# Designing a nanobody against a Limnobacter DUF5675 family protein

Target sequence: MTEGYIIYVNRRWQTSESTISDFYIEGTDLKGYVLEEKGPSSAQARMQLRIPVGEYNLVWHRGGRFGKQVPKLFNAQVSPGRLILIHPGNDAKDTEGCLIVGQSRKVNRVEGSKLKFDQLMKLLEPTDLSKSKLIISEDFQ

Starting nanobody, numbered sequentially rather than by an antibody scheme: EVQLVESGGGVVQPGGSLRLSCVASRIIISKTAMAWYRQTPGNQRDWLATISSDDRTFYADSVKGRFTVSRDNAKNTVYLQMNSLRPEDTALYYCRDLRNDYWGQGTLVTVSS

Backbone model:
């Protein structure tokens, strides 16, 4: 309950519309893909651009329209008020900077998003999320 | 008590290299992720590099291609090889056990002619 996890999000594919990463979690078999906004990276709100490479803290964010809590990313460059969330979801046009997890990837989208998100929440919900970290890196093809 | 002790800092000319060491005691570094950060006065600590428990490495854009994180599990030691140093790399450098959230005391690197 007091231990956290380290989530590695490594950007591998990009187009003029989106960024796709693989992800995995230290010491577990949980892995998948993340869909984000297009580049270049920006810390500024409302730019419709992916957030910068770096280490991020996580806190729970309770969103009424989701009916459950979701993880929110922040660090010194990207304030909690940017509302960069991890959630299940649609294609790249609806991300608004968020991280959409999925089981598989296609061009500009991920699939199996609800399943992967539920797996991730099952892992994180019994923990103190403030002890977890998320690291975004880049290794584009 | 857990201790992380950085060493290898010093004064170096621009373009030079340094190798920092972080010796850990009372933790087993092969079972955790280890990371390097730096801090200049008046600023927050900046993340630089992470090495995962399975030896994958990740870098901030500012150091990618110039810095290399590695570890020697037999010596319980993490290294940061810093090449092509610039004056803006002048900072106090810290190692950290990411999983257990322990920090070292730091080692000073000064890049100046």
């Amino acid at each position: 309950m007091t231990e956290g996890y380290i989530i590695y999000v490594n950007r591998r594919w990009q187009t003029s519309e989106s960024t796709i990463s693989d992800f995995y979690i230290e010491g577990t078999d949980l892995k998948g893909y993340v869909l984000e906004e297009k580049g270049p990276s920006s810390a500024q709100a409302r730019m419709q651009l992916r957030i910068p490479v770096g280490e991020y803290n996580l806190v729970w964010h309770r969103g009424g329209r989701f009916g459950k809590q979701v993880p929110k990313l922040f660090n010194a460059q990207v304030s909690p008020g940017r509302l960069i969330l991890i959630h299940p979801g649609n294609d790249a046009k609806d991300t608004e900077g968020c991280l959409i997890v999925g089981q598989s990837r296609k061009v500009n989208r991920v699939e199996g998003s609800k399943l992967k998100f539920d797996q991730l929440m099952k892992l994180l919900e019994p923990t103190d999320l403030s002890k977890s970290k998320l690291i975004i890196s880049e290794d584009f093809q | 008590e857990v201790q992380l002790v950085e060493s290898g800092g010093g004064v170096v000319q621009p373009g030079g290299s340094l190798r920092l060491s972080c010796v850990a005691s009372r933790i087993i570094i092969s079972k955790t992720a280890m990371a390097w950060y730096r801090q200049t006065p008046g600023n927050q600590r900046d993340w630089l590099a992470t090495i995962s428990s399975d030896d994958r490495t990740f870098y901030a854009d500012s150091v990618k291609g110039r810095f290399t994180v590695s570890r020697d599990n037999a010596k319980n030691t993490v290294y940061l090889q810093m090449n092509s140093l610039r004056p803006e790399d002048t900072a106090l450098y810290y190692c950290r056990d990411l999983r257990n959230d322990y920090w070292g005391q730091g080692t000073l690197v000064t890049v100046s002619s």

Every structure and every effect on binding here is computed from a model of the interface, not measured.

## 1. R96D

In the nanobody's CDR3, R96 forms a salt bridge with target E55 and lies near the like-charged target K133. What's the verdict on R96D?

Prediction: Unfavourable, with much weaker binding. The mutant has no reliable docking position. Reversing the charge probably turns attraction to E55 into repulsion, so the starting design remains the incumbent, the best so far.

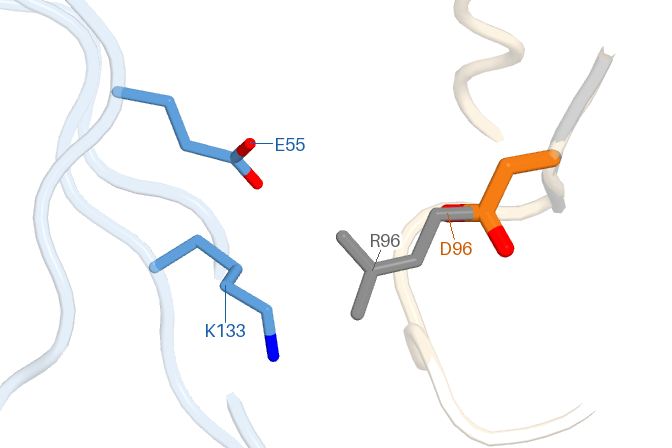
R96D is overlaid on the earlier pose near target E55 and K133, with the old side chain gray, the new one orange and target residues blue. The close-ups each come from a single predicted structure, whose polar contacts are dashed; the text counts only contacts that most of the models share.

## 2. S53A and D54G

In CDR2, S53 hydrogen-bonds to target E26 through both backbone and side chain, while D54 grazes target Y24. Is binding enhanced by the S53A/D54G mutant?

Prediction: No, greatly diminished. The model cannot place this mutant with confidence. Glycine may loosen the loop, but the two substitutions' effects cannot be separated.

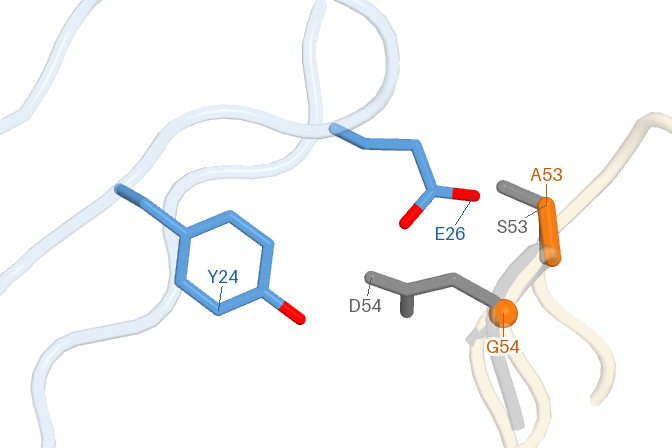
S53A and D54G are overlaid on the earlier pose beside target Y24 and E26.

## 3. S52Q and D54V

Also in CDR2, S52 rests against target Y8, and D54 has only its light contact with target Y24. Is S52Q with D54V an upgrade?

Prediction: No, a steep downgrade. No dependable pose emerges. Glutamine may crowd the space beside Y8, or branched valine may suit the loop poorly.

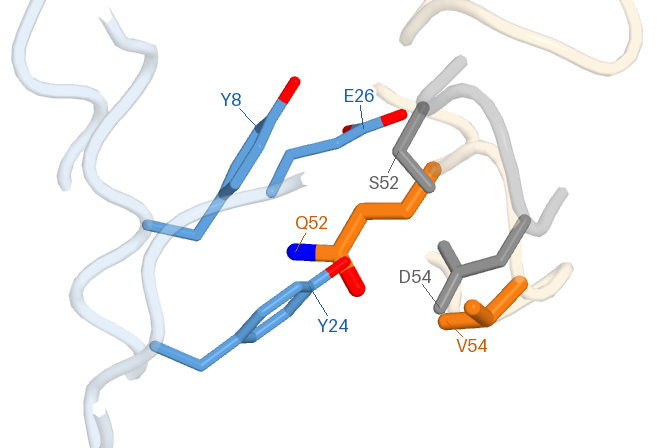
S52Q and D54V are shown with target Y8, Y24 and E26.

## 4. R99K

R99, in CDR3, just brushes target E3 and I6. Does R99K weaken or strengthen binding?

Prediction: It weakens binding sharply. The mutant's placement becomes uncertain even though lysine keeps the positive charge. Arginine's faint contacts do not explain so large a loss.

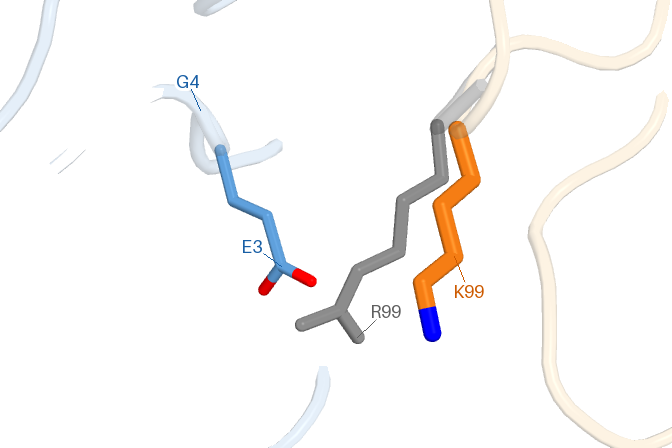
R99K is overlaid on the earlier pose near target E3 and G4.

## 5. S52D

S52 is the small CDR2 residue lying against target Y8. What's the verdict on S52D alone?

Prediction: Unfavourable, with weaker binding. Aspartate keeps the Y8 contact and adds a hydrogen bond to target Y24. Its extra bulk, or its negative charge near target E26, may cost more than that bond repays.

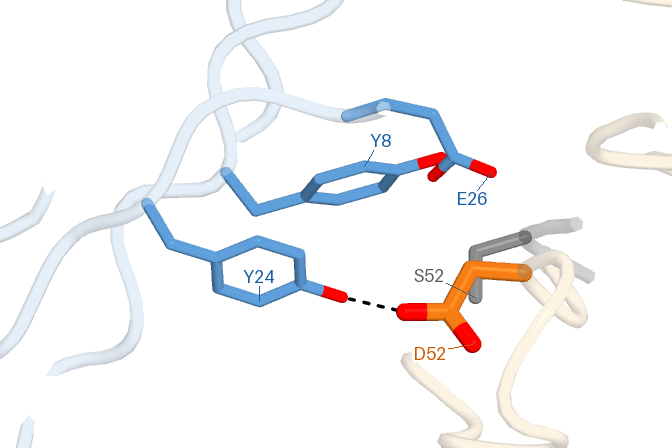
S52D is shown among target Y8, Y24 and E26.

## 6. F58M

F58, in CDR2, packs against target Y8 and S137. Is binding enhanced by the F58M mutant?

Prediction: No, diminished. Methionine reaches the same two residues, so the difference probably lies in fit: a flat, rigid ring may sit better against tyrosine than a flexible chain does.

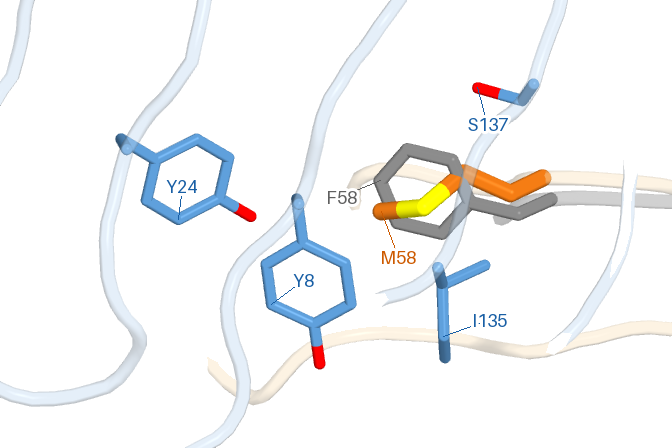
F58M is shown with target Y8, Y24, I135 and S137.

## 7. A33G and D54E

A33, in CDR1, lightly touches target I6, Y8 and E26, and D54 in CDR2 skims target Y24. Is A33G with D54E an upgrade?

Prediction: Yes, an upgrade. The G33 backbone hydrogen-bonds to target E26. Nanobody E54 hydrogen-bonds to target Y24 and the G27 backbone, and packs against Y24 and E26 despite sharing the latter's charge. Nearby, nanobody R56 gains a salt bridge with target D22, while S53 and F58 pack against target E26 and N10, respectively.

Glycine may make room while glutamate adds reach, though neither can take the credit alone. Both carry forward in the new incumbent.

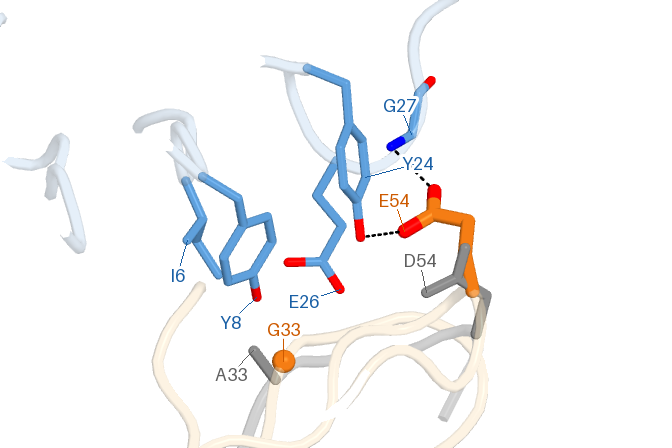
A33G and D54E are shown with target I6, Y8, Y24, E26 and G27.

## 8. Y102I

Y102, at the end of CDR3, has no lasting contact with the target. Does Y102I weaken or strengthen binding?

Prediction: Neither; it's about steady. Isoleucine makes no lasting contact either, which likely explains why the ring is dispensable. The incumbent keeps Y102.

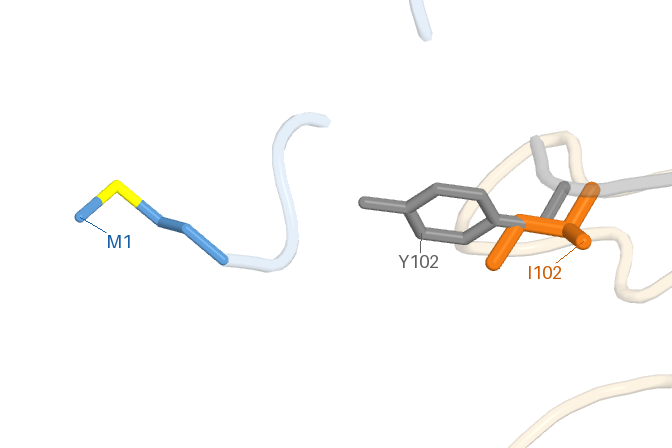
Y102I is shown with target M1.

## 9. L98R and Y102R

In CDR3, L98 packs against target I6 and K133 and makes a backbone hydrogen bond to K133, while Y102 stays off the interface. What's the verdict on L98R with Y102R?

Prediction: Unfavourable, with far weaker binding. R98 keeps I6 but loses K133, and R102 finds no steady partner. Nanobody E54 also loses target E26 and G27. A positive charge beside K133 is a plausible cause, though L98R is not tested alone.

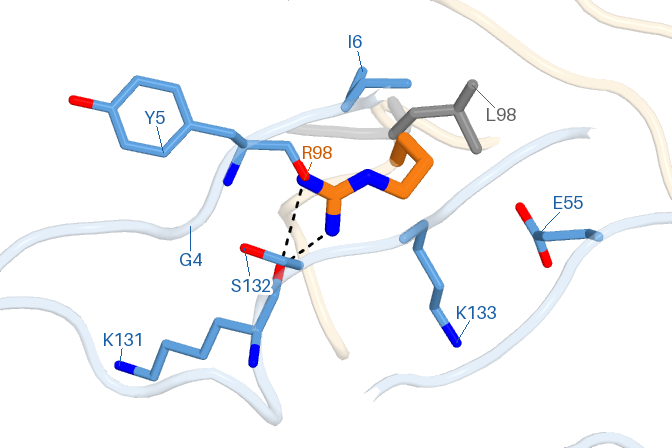
L98R is shown with nearby target residues, including I6, E55 and K133.

## 10. S53L

In the incumbent's CDR2, S53 packs against target E26 and hydrogen-bonds to it through backbone and side chain. Is binding enhanced by the S53L mutant?

Prediction: Yes, enhanced. Leucine gives up the side-chain hydrogen bond but keeps the backbone bond and the packing. It may cover the nonpolar part of E26 better than serine does. S53L joins the incumbent.

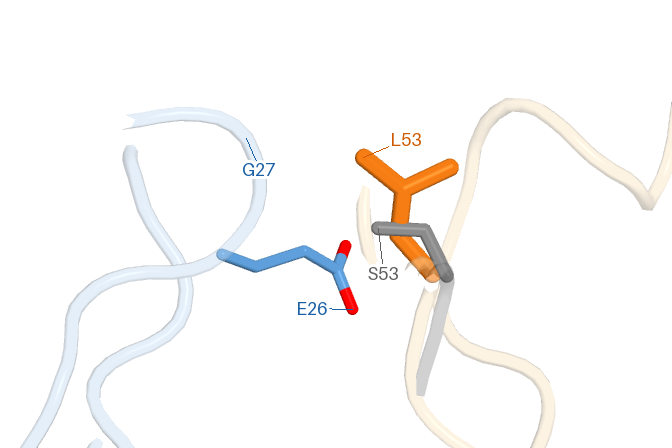
S53L is shown beside target E26 and G27.

## 11. E54T

The nanobody's E54 hydrogen-bonds to target Y24 and the G27 backbone, and packs against Y24 and E26. Is E54T an upgrade?

Prediction: No, a major downgrade. Threonine only grazes Y24, and new packing between framework W47 and target E55 does not compensate. Although polar, threonine is probably too short to span glutamate's partners.

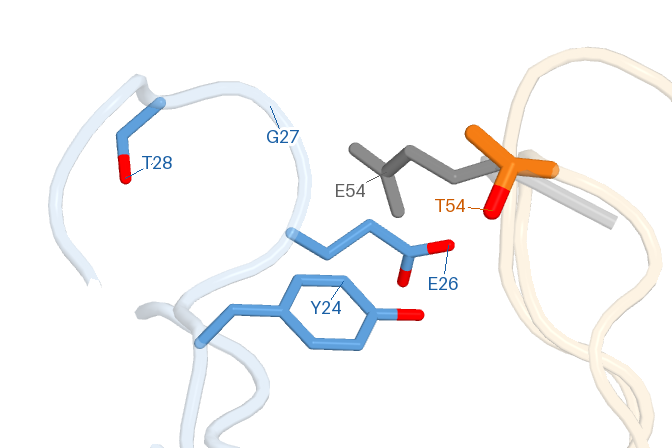
E54T is shown with target Y24, E26, G27 and T28.

## 12. D55G

The nanobody's D55 sits in CDR2 without any persistent target contact. Does D55G weaken or strengthen binding?

Prediction: Neither; it's essentially unchanged. Glycine also stays clear of the target, suggesting that this side chain contributes little. The incumbent keeps D55.

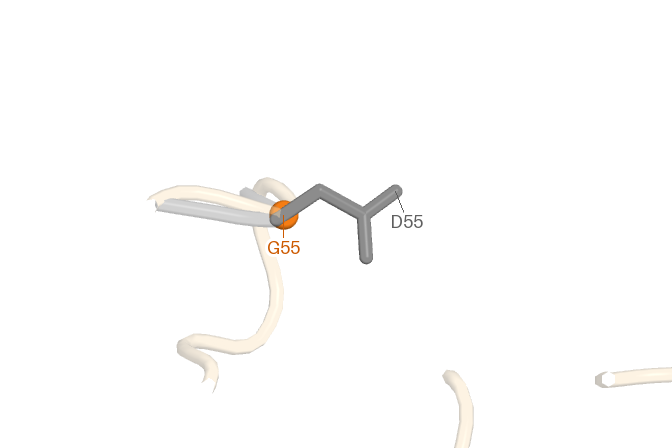
D55G is shown with no target residue close enough to draw.

## 13. E54L

Nanobody E54 links target Y24 and G27 by hydrogen bonds, but also sits against the like-charged target E26. What's the verdict on E54L?

Prediction: Unfavourable, with much weaker binding. Leucine packs against Y24 alone, while nanobody W47 picks up target E55. Removing the repulsion apparently cannot make up for the lost hydrogen bonds and E26 packing.

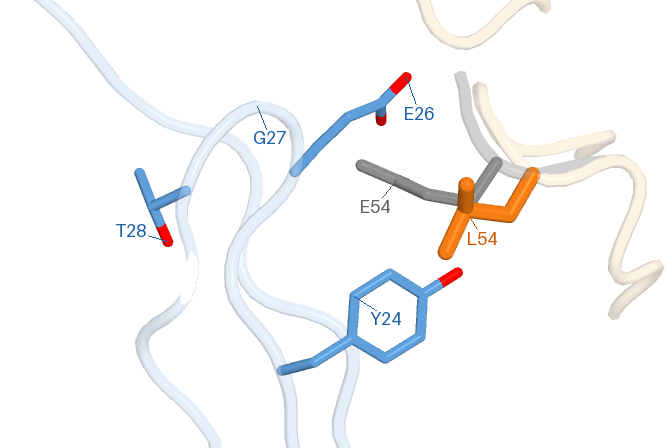
E54L is shown beside target Y24, E26, G27 and T28.

## 14. T50S

T50, at the start of CDR2, packs against target Y8 and I135. Is binding enhanced by the T50S mutant?

Prediction: Yes, enhanced. Serine lets go of I135 but still packs against Y8 and now hydrogen-bonds to it. Dropping the methyl group may let the hydroxyl line up better.

Nanobody S52 and F58 gain packing against target E26 and Y24, respectively. In the framework, W47 loses target G54, and K64 trades its hydrogen bond to the target E138 backbone for packing against that residue. T50S joins the incumbent.

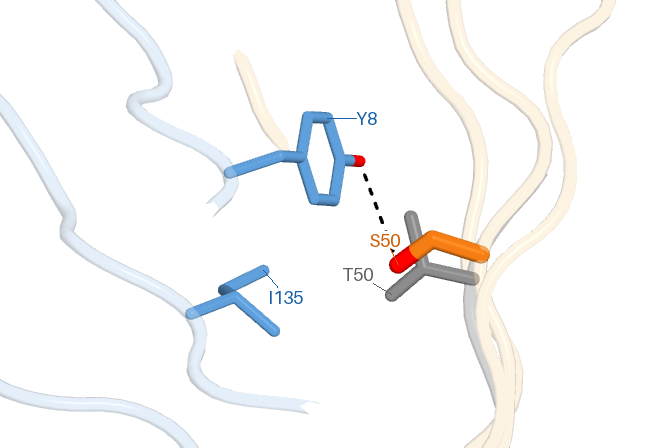
T50S is shown with target Y8 and I135.

## 15. R99K

In the current incumbent, R99 of CDR3 lightly touches target E3, G4, Y5 and E26. Is R99K an upgrade in this setting?

Prediction: No, more of a sidegrade. Lysine packs against E3, and nanobody Y37 gains packing against target E55, while nanobody K64 loses its packing against target E138. The contrast with mutant 4 suggests that the reworked interface tolerates a change the starting one could not. R99 stays.

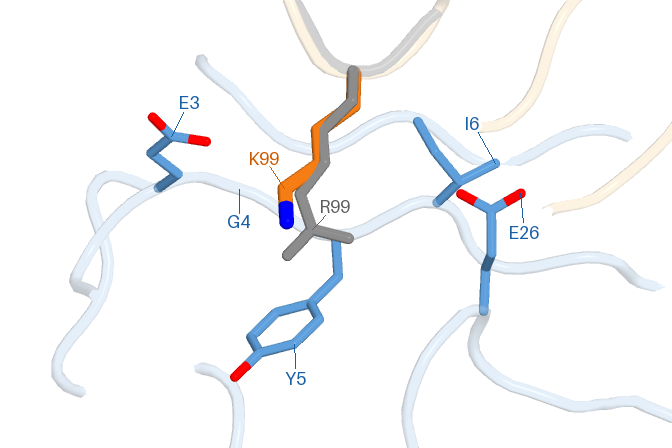
R99K is shown with target E3, G4, Y5, I6 and E26.

## 16. E54I

The incumbent's E54 still packs against target Y24 and E26, with hydrogen bonds to Y24 and the G27 backbone. Does E54I weaken or strengthen binding?

Prediction: It weakens binding greatly. Isoleucine retains only the Y24 packing. Nanobody S50 also loses target Y8, and S52 loses its packing against target E26, suggesting that glutamate's hydrogen bonds help seat the whole loop.

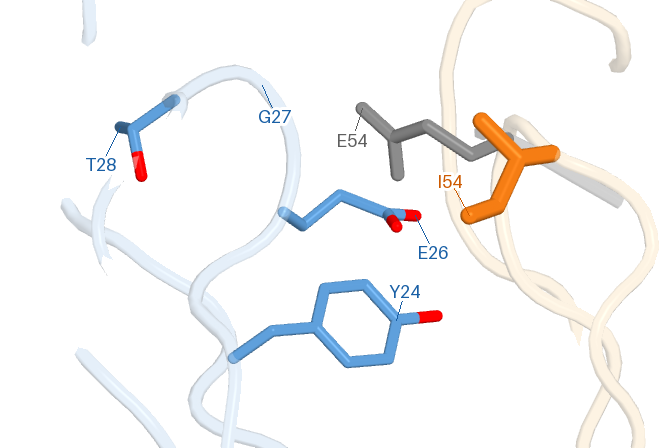
E54I is shown near target Y24, E26, G27 and T28.

## 17. T32S and E54K

T32, in CDR1, skims target E26, while E54 in CDR2 engages target Y24, E26 and G27. What's the verdict on T32S with E54K?

Prediction: Unfavourable, with far weaker binding. S32 still skims E26, but K54 makes no stable contact, despite its charge being opposite to E26's. The S50 and S52 contacts lost in mutant 16 vanish here too, although nanobody W47 and K64 regain their earlier links to target G54 and the E138 backbone.

Lysine cannot accept hydrogen bonds as glutamate does, making it the likelier cause, though T32S may contribute.

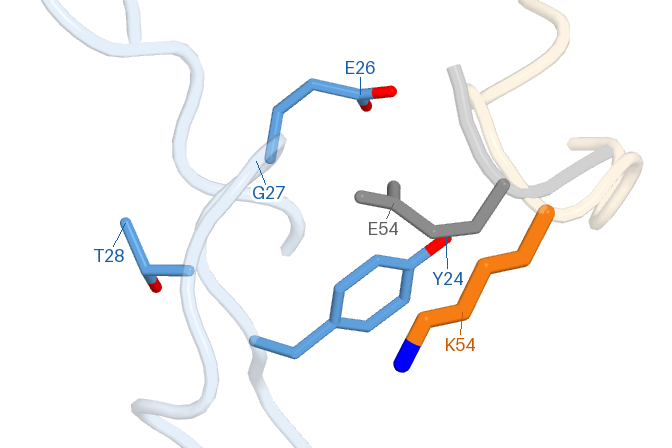
E54K is shown with target Y24, E26, G27 and T28.

## The resulting design

The best design overall is mutant 14, carrying A33G, T50S, S53L and D54E. Its interface is modelled with confidence, and it is predicted to bind far better than the starting nanobody.

Final sequence: EVQLVESGGGVVQPGGSLRLSCVASRIIISKTGMAWYRQTPGNQRDWLASISLEDRTFYADSVKGRFTVSRDNAKNTVYLQMNSLRPEDTALYYCRDLRNDYWGQGTLVTVSS

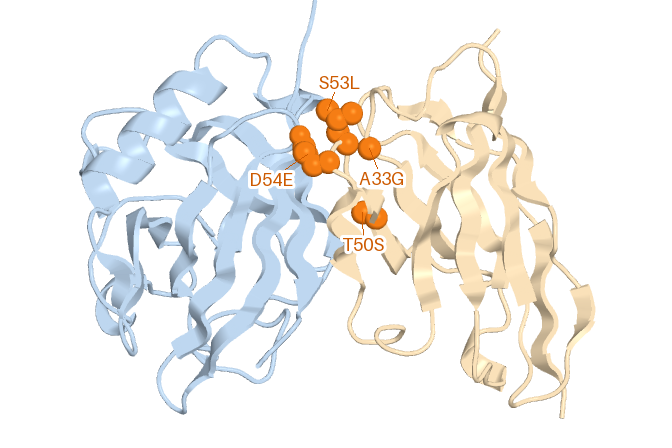
The final complex shows the target in pale blue and the nanobody in pale orange, with side chains that differ from the start as orange spheres.

## What this target wants from a binder

The predictions favor a close fit around target Y8, Y24 and E26, mostly through CDR2. On the nanobody, that means small serines at 50 and 52, leucine at 53 and an aromatic ring at 58. Glutamate at 54 appears to supply both the reach and the hydrogen bonding needed for target Y24 and G27. It is favored alongside glycine at 33, whose backbone bonds to target E26.

In CDR3, the predictions favor positive R96 opposite target E55, and nonpolar L98 against target I6 and I135. Further modelled support comes from nanobody R56 and K64, which form salt bridges with target D22 and D139, and from nanobody Y37 and W47, which meet target E55 and I135. None of these four is tested by substitution.

The nanobody changes to avoid, by these predictions, are aspartate at 52 or 96, methionine at 58, and threonine, leucine or isoleucine at 54. Lysine at 54 and arginine at 98 are also suspect, though each is seen only in a double mutant. Positions 55 and 102 offer little as single substitutions, and tolerance for lysine at 99 seems to depend on the rest of the interface.